# Shaping a minibinder against DinB

A phenylalanine on a loop marks this binding site, alongside helices rich in histidine. The target is the damage-inducible protein DinB from Acidobacteriota, possibly a single domain of it, and its partner is a 94-residue minibinder.

Target sequence: MEIESFVSNWNRIHKQTARVLQAAPADKLEWQPAVGMFTLRQLITHIPQAELMIARSALAGSMQKADLDLSNAGVEEIVNAFDRNHAELAEEVSKLTPEQVDEEVEAFGHKMPRRVLLRVMTEHEIHHRGQLFTYLRLAGVEPPNIY

Starting binder: SDLLLFLYFGYRELMDARADDDDDDDDDEEDEAIVEAAAEVYRAEGGSPEEIWNAILNERPGFVYIVDPEAAARLRARVEAAIEEAEEEEEEEQ

Modelled complex:
Amino acid sequence: MEIESFVSNWNRIHKQTARVLQAAPADKLEWQPAVGMFTLRQLITHIPQAELMIARSALAGSMQKADLDLSNAGVEEIVNAFDRNHAELAEEVSKLTPEQVDEEVEAFGHKMPRRVLLRVMTEHEIHHRGQLFTYLRLAGVEPPNIY
Amino acid sequence: SDLLLFLYFGYRELMDARADDDDDDDDDEEDEAIVEAAAEVYRAEGGSPEEIWNAILNERPGFVYIVDPEAAARLRARVEAAIEEAEEEEEEEQ
Repeated sequence: MEIESFVSNWNRIHKQTARVLQAAPADKLEWQPAVGMFTLRQLITHIPQAELMIARSALAGSMQKADLDLSNAGVEEIVNAFDRNHAELAEEVSKLTPEQVDEEVEAFGHKMPRRVLLRVMTEHEIHHRGQLFTYLRLAGVEPPNIY
Repeated sequence: SDLLLFLYFGYRELMDARADDDDDDDDDEEDEAIVEAAAEVYRAEGGSPEEIWNAILNERPGFVYIVDPEAAARLRARVEAAIEEAEEEEEEEQ
């Protein structure tokens, strides 16, 4: 993994995800597609919360908690927190050496190279962004063009 | 949260390890991986059977389970049984 290329790709992913988050209808935040699924609020707060937790765990090399309380936040506040956290995390990740990128870490009950945990972080974000795209359609919102 | 990410990781690693097996029982092995991951989540963080099932629903393409509710009900029953077994094991250790 070339860390500069990873961060460049992550910045692109982040901008795309932030645009989809901003499209969330504020008047439907408590709606959910089916019993047991995230509400729209839970989904759009999970994305920045999970990124923060995974990125901090990757940087530390061990499981980290990332308390980001967005339970009462509006869409604008959620996106602003997501943007700020990304900028800080990307700066720290950009400083990883090739040796540190290949170093074994332990988080989420598993041992893996740091580069694998960083890849899972971006895969998890894209997965939930796709889920959010579907939520927007079901809520009657045309999703933004991010491609 | 931690439970959702743990399920995602455990499931993916298990399925990747078996990706080059073309046996017809691969669907049963996917279900077994989900059942095993649910028990691991319970042992690591606790939680009710409903909470753990909802985590599975939200970290997978949940819409598949909605369109085949009989298959979802069978898998849910196996998940709940595995959690109950793990709960009994903890009580015996206390």

Every structure and outcome here reflects a computed view of the interface, with nothing measured in a laboratory. Each trial makes changes to the reference, the best binder so far.

## The first and third helices

What happens if we change phenylalanine 9 to serine, asparagine 54 to tyrosine and asparagine 58 to serine? The variant is predicted to bind more weakly and is set aside. In the reference, Phe9 on the first helix nestles among target Phe108, Met112, Leu117 and Val120. On the third helix, Asn54 rests on target Gly36, while Asn58 hydrogen-bonds to the backbone of target Gly36 and Phe38. The variant cannot be placed reliably, so we can only infer that serine is too short for either job.

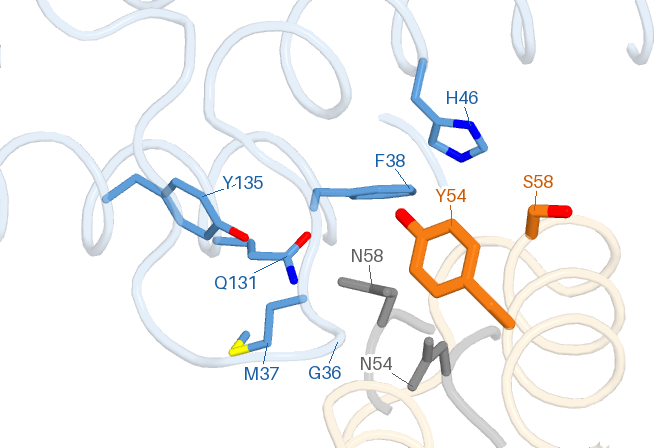
Asparagine 58 to serine and asparagine 54 to tyrosine are overlaid on the earlier pose near target Gly36, Met37 and Phe38, with old side chains gray, new ones orange and target residues blue. Here and below, any dashes link polar atoms that lie close in one sampled model; a bond that most other predictions lack is treated as absent in the text.

How about leucine 4 to proline with asparagine 58 to aspartate? Predicted affinity is lower, and the starting design stays. Binder Leu4 normally lies against target Phe38 and His46. The new pose is uncertain, but proline may distort the helix, and aspartate lacks the amide that lets asparagine donate hydrogen bonds.

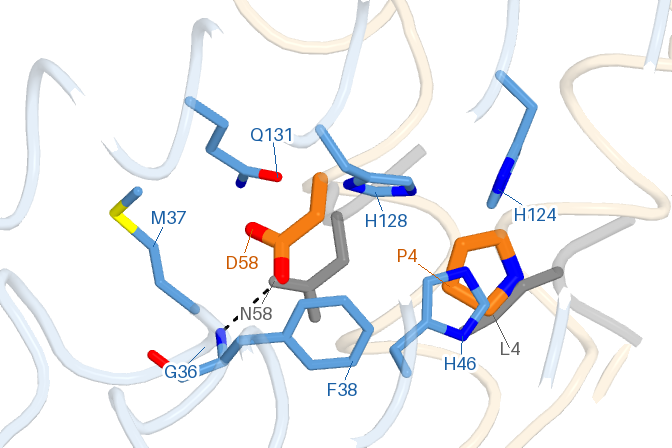
Asparagine 58 to aspartate and leucine 4 to proline appear with target Gly36, Phe38 and His46.

What do you expect from tyrosine 8 to phenylalanine and glutamate 59 to asparagine? The pair is predicted to improve binding and becomes part of the reference. Without the hydroxyl, binder residue 8 extends its contact from target Val120 to His124 and His127. Residue 59 gives up hydrogen bonds to target His46, His124 and His128, keeping its backbone bond to His127, while binder Phe63 gains target Tyr135. Perhaps the added packing outweighs the lost bonds.

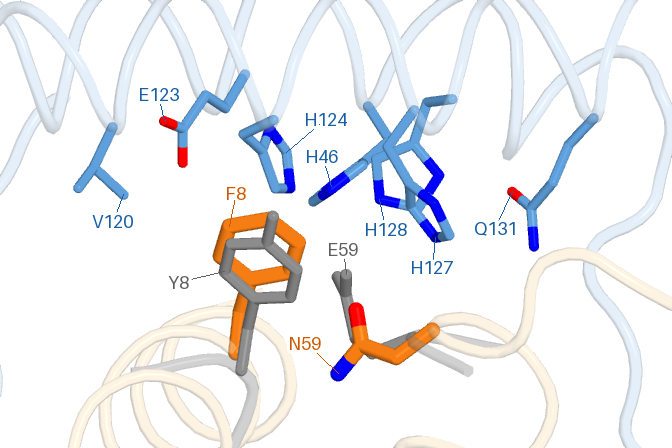
Tyrosine 8 to phenylalanine and glutamate 59 to asparagine are shown with target His46, Val120, His124, His127 and His128.

## The target's loops and the helices between them

Does it matter if we change phenylalanine 6 to tyrosine and alanine 72 to glycine? The predicted effect is positive, and both are kept. Binder Tyr6 retains the ring's contact with target Phe108 and Gly109 but here loses Met63. Residue 72, in the binder's fifth helix, makes no lasting contact either way. These contacts do not explain the gain.

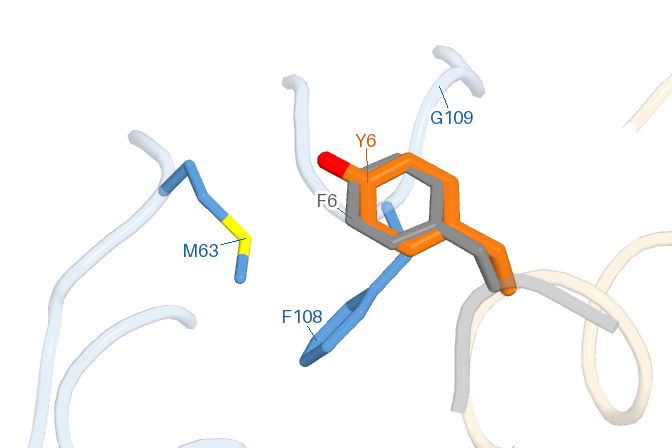
Phenylalanine 6 to tyrosine is shown beside target Met63, Phe108 and Gly109.

What follows from glycine 10 to tyrosine, asparagine 59 to leucine and proline 61 to alanine? This design is predicted to bind more tightly and becomes the reference. Binder Tyr10 leans on target His110, which glycine only grazed. Leu59 keeps the backbone bond to target His127, and residue 61 stays off the interface. Binder Ile66 gains target Pro33, though some contacts go, including binder Asp2's salt bridge to target Lys65. The new ring plausibly helps, but its share cannot be separated.

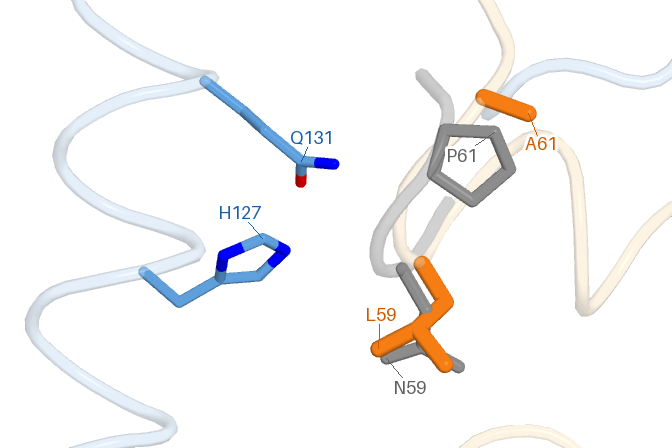
Asparagine 59 to leucine and proline 61 to alanine appear with target His127 and Gln131.

Where do asparagine 54 to serine, leucine 57 to aspartate and glycine 62 to valine take us? They are predicted to impair binding greatly and are dropped. Binder residues 54 and 57 almost let go of the target loop at Gly36 and Met37, and residue 62 loses its faint touch there. Short polar side chains probably cover this nonpolar patch poorly.

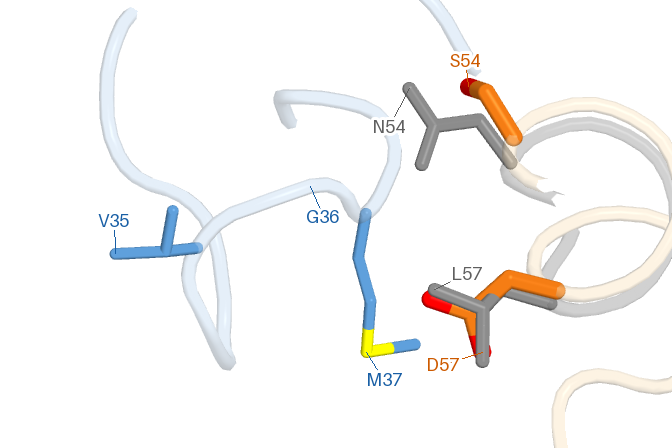
Leucine 57 to aspartate and asparagine 54 to serine are shown by target Val35, Gly36 and Met37.

And leucine 5 to phenylalanine, phenylalanine 8 to glutamine and leucine 59 to threonine? Predicted affinity is lower, so the reference stands. Binder Phe5 adds target Met53 and Ile54 to its neighbors, but Gln8 leaves target Val120 and only brushes His124. Thr59 loses the backbone bond to target His127. Extra packing in one place apparently cannot repay those losses.

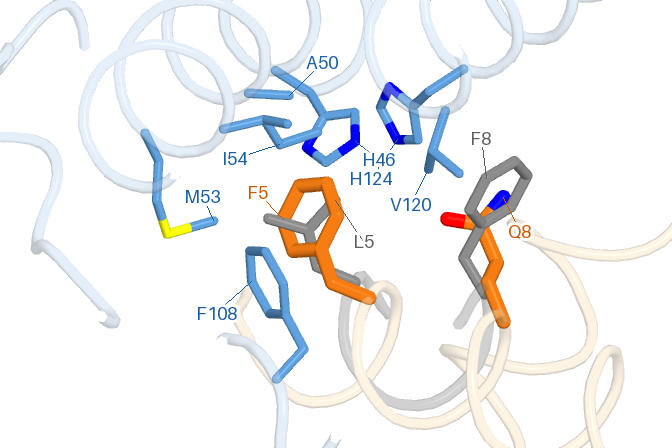
Leucine 5 to phenylalanine and phenylalanine 8 to glutamine appear among target Met53, Ile54, Val120 and His124.

## The rim and the core

What would you guess for alanine 61 to glycine with glutamate 93 to alanine? These changes are predicted to improve binding, and both carry forward. Neither position, in the binder's fourth and fifth helices respectively, holds onto the target before or after. Any benefit is presumably indirect.

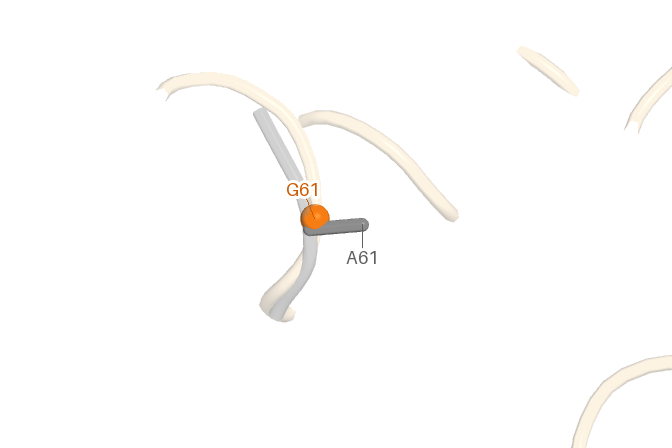
Alanine 61 to glycine is shown with no target residue close enough to draw.

How does the binder fare with leucine 5 to glutamine, asparagine 54 to aspartate and leucine 57 to valine? It is predicted to bind much more weakly, and we keep the reference. Binder Leu5 sits among target His46, Ala50, Ile54, Phe108 and His124, whereas glutamine retains only Ala50 and Phe108. Binder Asp54 nearly loses target Gly36, and Val57 shifts from that glycine to Met37. A polar amide in a largely greasy pocket is one likely cost.

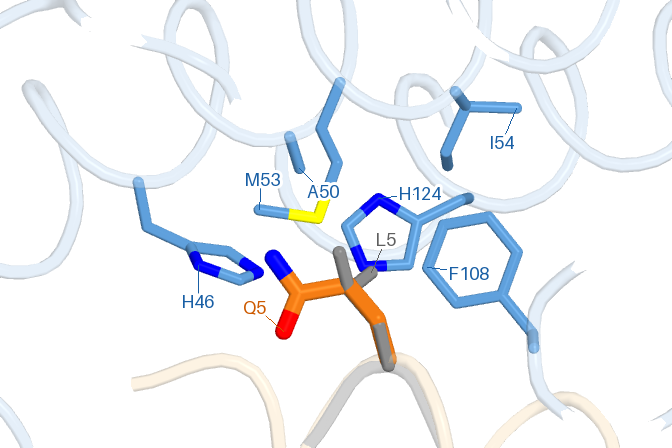
Leucine 5 to glutamine is shown among target His46, Ala50, Ile54, Phe108 and His124.

What of tyrosine 10 to arginine, leucine 59 to tyrosine and glycine 62 to serine? The predicted effect is strongly negative, and none is kept. Yet binder Arg10 still meets target His110, Tyr59 keeps the backbone bond to target His127, and Ser62 makes fuller contact with target Met37. The contacts leave this large drop unexplained.

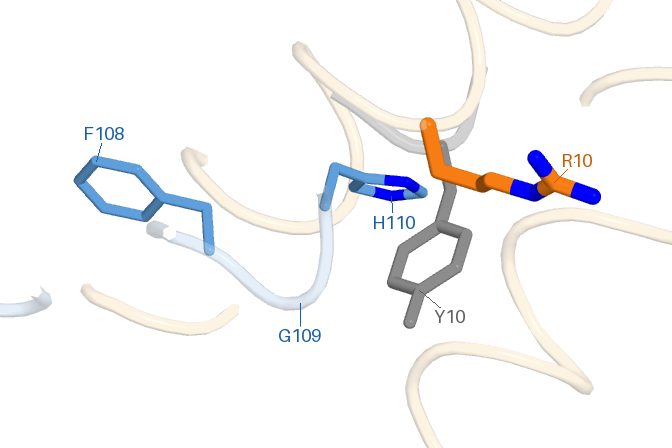
Tyrosine 10 to arginine appears beside target Phe108, Gly109 and His110.

What if leucine 59 to tyrosine comes with tyrosine 6 to phenylalanine and tyrosine 10 to aspartate? This trial is predicted to impair binding, leaving the reference in place. Binder residues 6 and 59 keep their partners, while Asp10 trades packing against target His110 for a hydrogen bond. That histidine may prefer a ring, although Tyr59 could also be responsible.

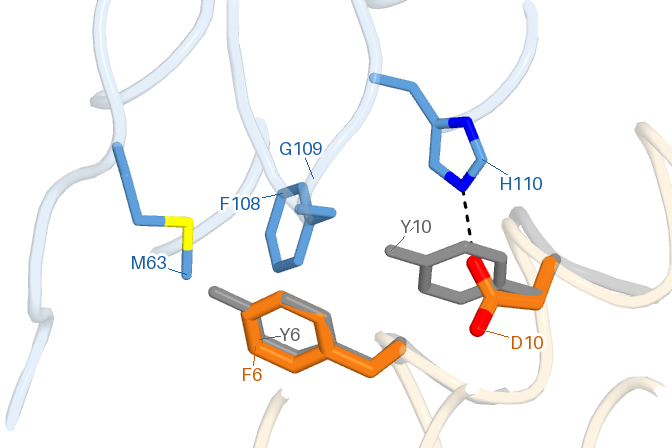
Tyrosine 6 to phenylalanine and tyrosine 10 to aspartate are shown with target Met63, Phe108 and His110.

## Around the fourth helix

What comes of asparagine 58 to tyrosine, leucine 59 to phenylalanine and phenylalanine 63 to methionine? Predicted affinity is far lower, and the variant is discarded. Binder Tyr58 loses the hydrogen bonds to the backbone of target Gly36 and Phe38. Binder Met63 abandons the patch that phenylalanine covered, formed by target Pro33, Met37, Thr134, Tyr135 and Leu138. Phe59 adds contacts with target His127 and Gln131, seemingly too little to compensate.

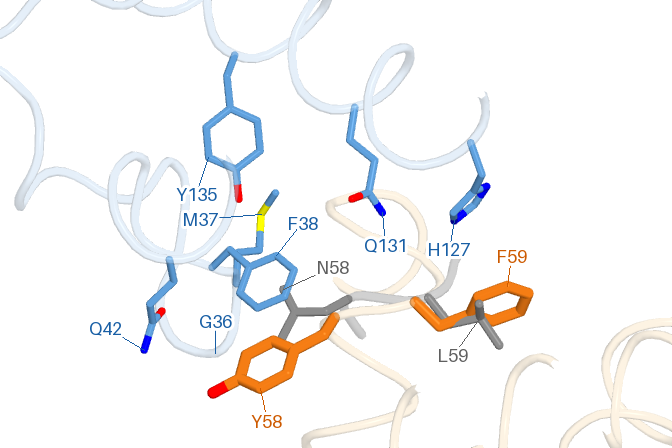
Asparagine 58 to tyrosine and leucine 59 to phenylalanine appear near target Gly36, Phe38, His127 and Gln131.

How about pairing leucine 59 to tyrosine with isoleucine 66 to phenylalanine? The result is predicted to bind more weakly and is not adopted. Residue 59 keeps its backbone bond, while binder Phe66 holds target Ala34 but loses Pro33. Branched isoleucine may fit this loop better, though Tyr59 again clouds the comparison.

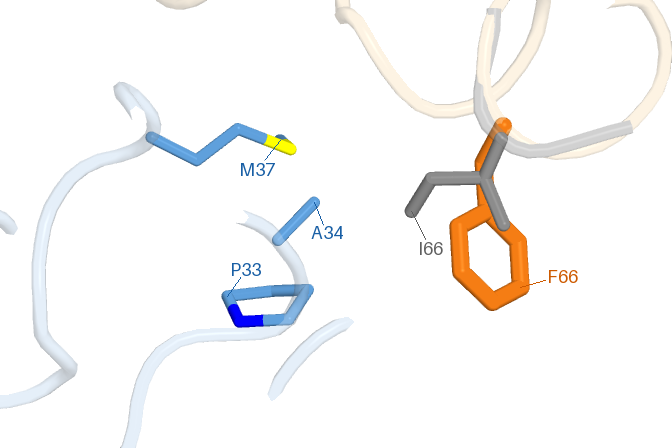
Isoleucine 66 to phenylalanine is shown by target Pro33, Ala34 and Met37.

## The ends of the first helix

What do aspartate 2 to glutamine and glycine 62 to serine do? Their predicted effect is negative, so neither stays. Binder Asp2, in the opening loop, rests against target Met53, whereas glutamine merely skims target Met63. Ser62 grazes target Met37 as glycine did, and binder Phe63 loses target Tyr135. Loosening at either spot could contribute.

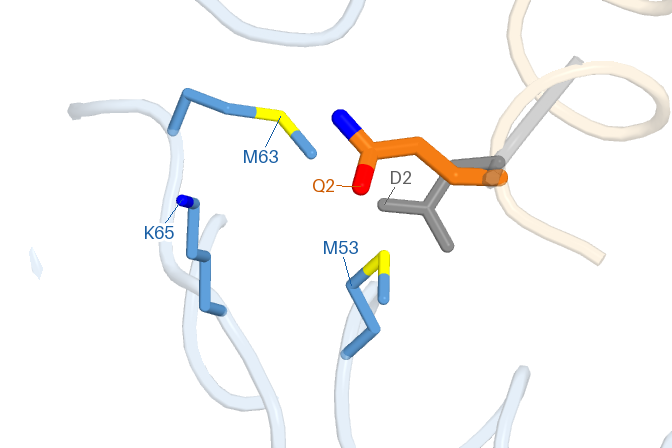
Aspartate 2 to glutamine appears with target Met53, Met63 and Lys65.

Which way do leucine 5 to methionine and tyrosine 6 to glutamine move things? They are predicted to impair binding, and the reference holds. Binder Met5 loses target His46 and Ala50. Gln6 gains a hydrogen bond to the backbone of target Phe108 but leaves Met63. These flexible side chains may fill the surface less snugly.

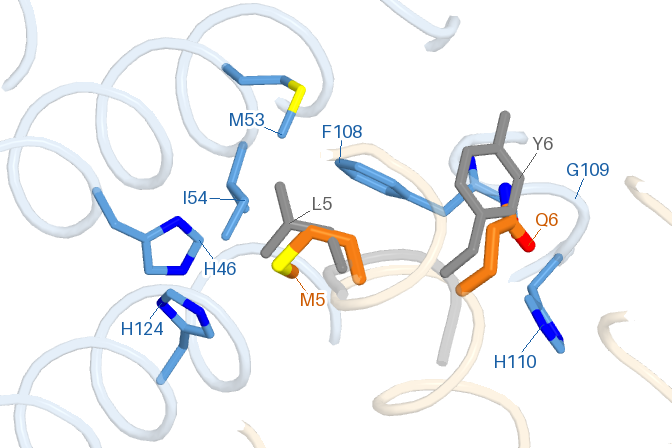
Leucine 5 to methionine and tyrosine 6 to glutamine are shown near target His46, Ile54, Phe108 and His124.

What about aspartate 20 to glutamate with glutamate 92 to alanine? Predicted affinity is essentially unchanged, and the reference is retained. Neither binder position engages the target steadily before or after, which fits a neutral result.

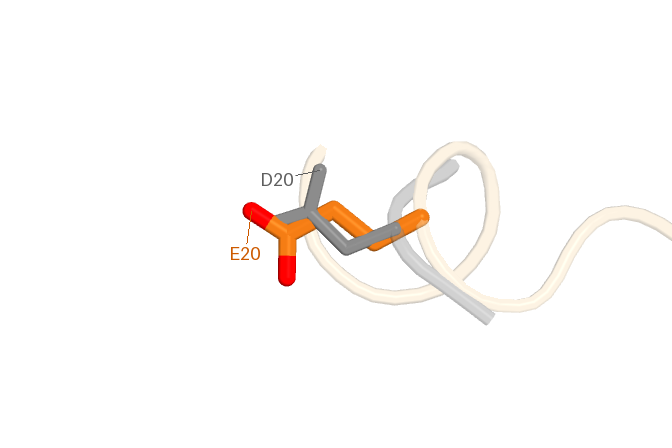
Aspartate 20 to glutamate is shown with no target residue near enough to draw.

## The whole interface

The best design is the reference set by alanine 61 to glycine and glutamate 93 to alanine, which also carries Tyr6, Phe8, Tyr10, Leu59 and Gly72. It is predicted to bind much more tightly than the start, with a confidently modelled interface.

Final binder: SDLLLYLFFYYRELMDARADDDDDDDDDEEDEAIVEAAAEVYRAEGGSPEEIWNAILNLRGGFVYIVDPEAGARLRARVEAAIEEAEEEEEEAQ

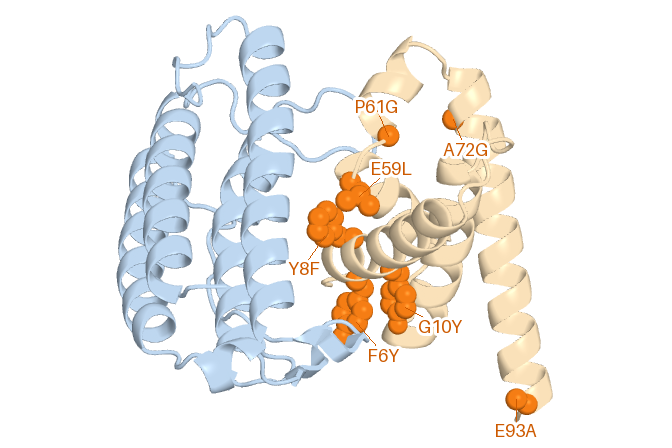
The final complex shows the target in pale blue and the binder in pale orange, with side chains that differ from the start as orange spheres.

So what does DinB want? Because the changes came in groups, each preference is an inference. On the binder's first helix, the predictions favor a hydrophobic face: leucines at 4 and 5 against target His46 and its neighbors, phenylalanines at 8 and 9 over target Val120, and tyrosines at 6 and 10 along the target loop bearing Phe108 and His110. Binder Arg12, never varied, adds a salt bridge to target Glu123.

Against the target loop from Pro33 to Phe38, the predictions favor binder Asn58 for its hydrogen bonds to the backbone, supported by Asn54 and the nonpolar Leu57, Phe63 and Ile66. Binder position 59 bonds to target His127 through backbone, and leucine serves there. The predictions argue against proline in the first helix, small or polar replacements for the packing residues, and aromatic rings at 58 or 59.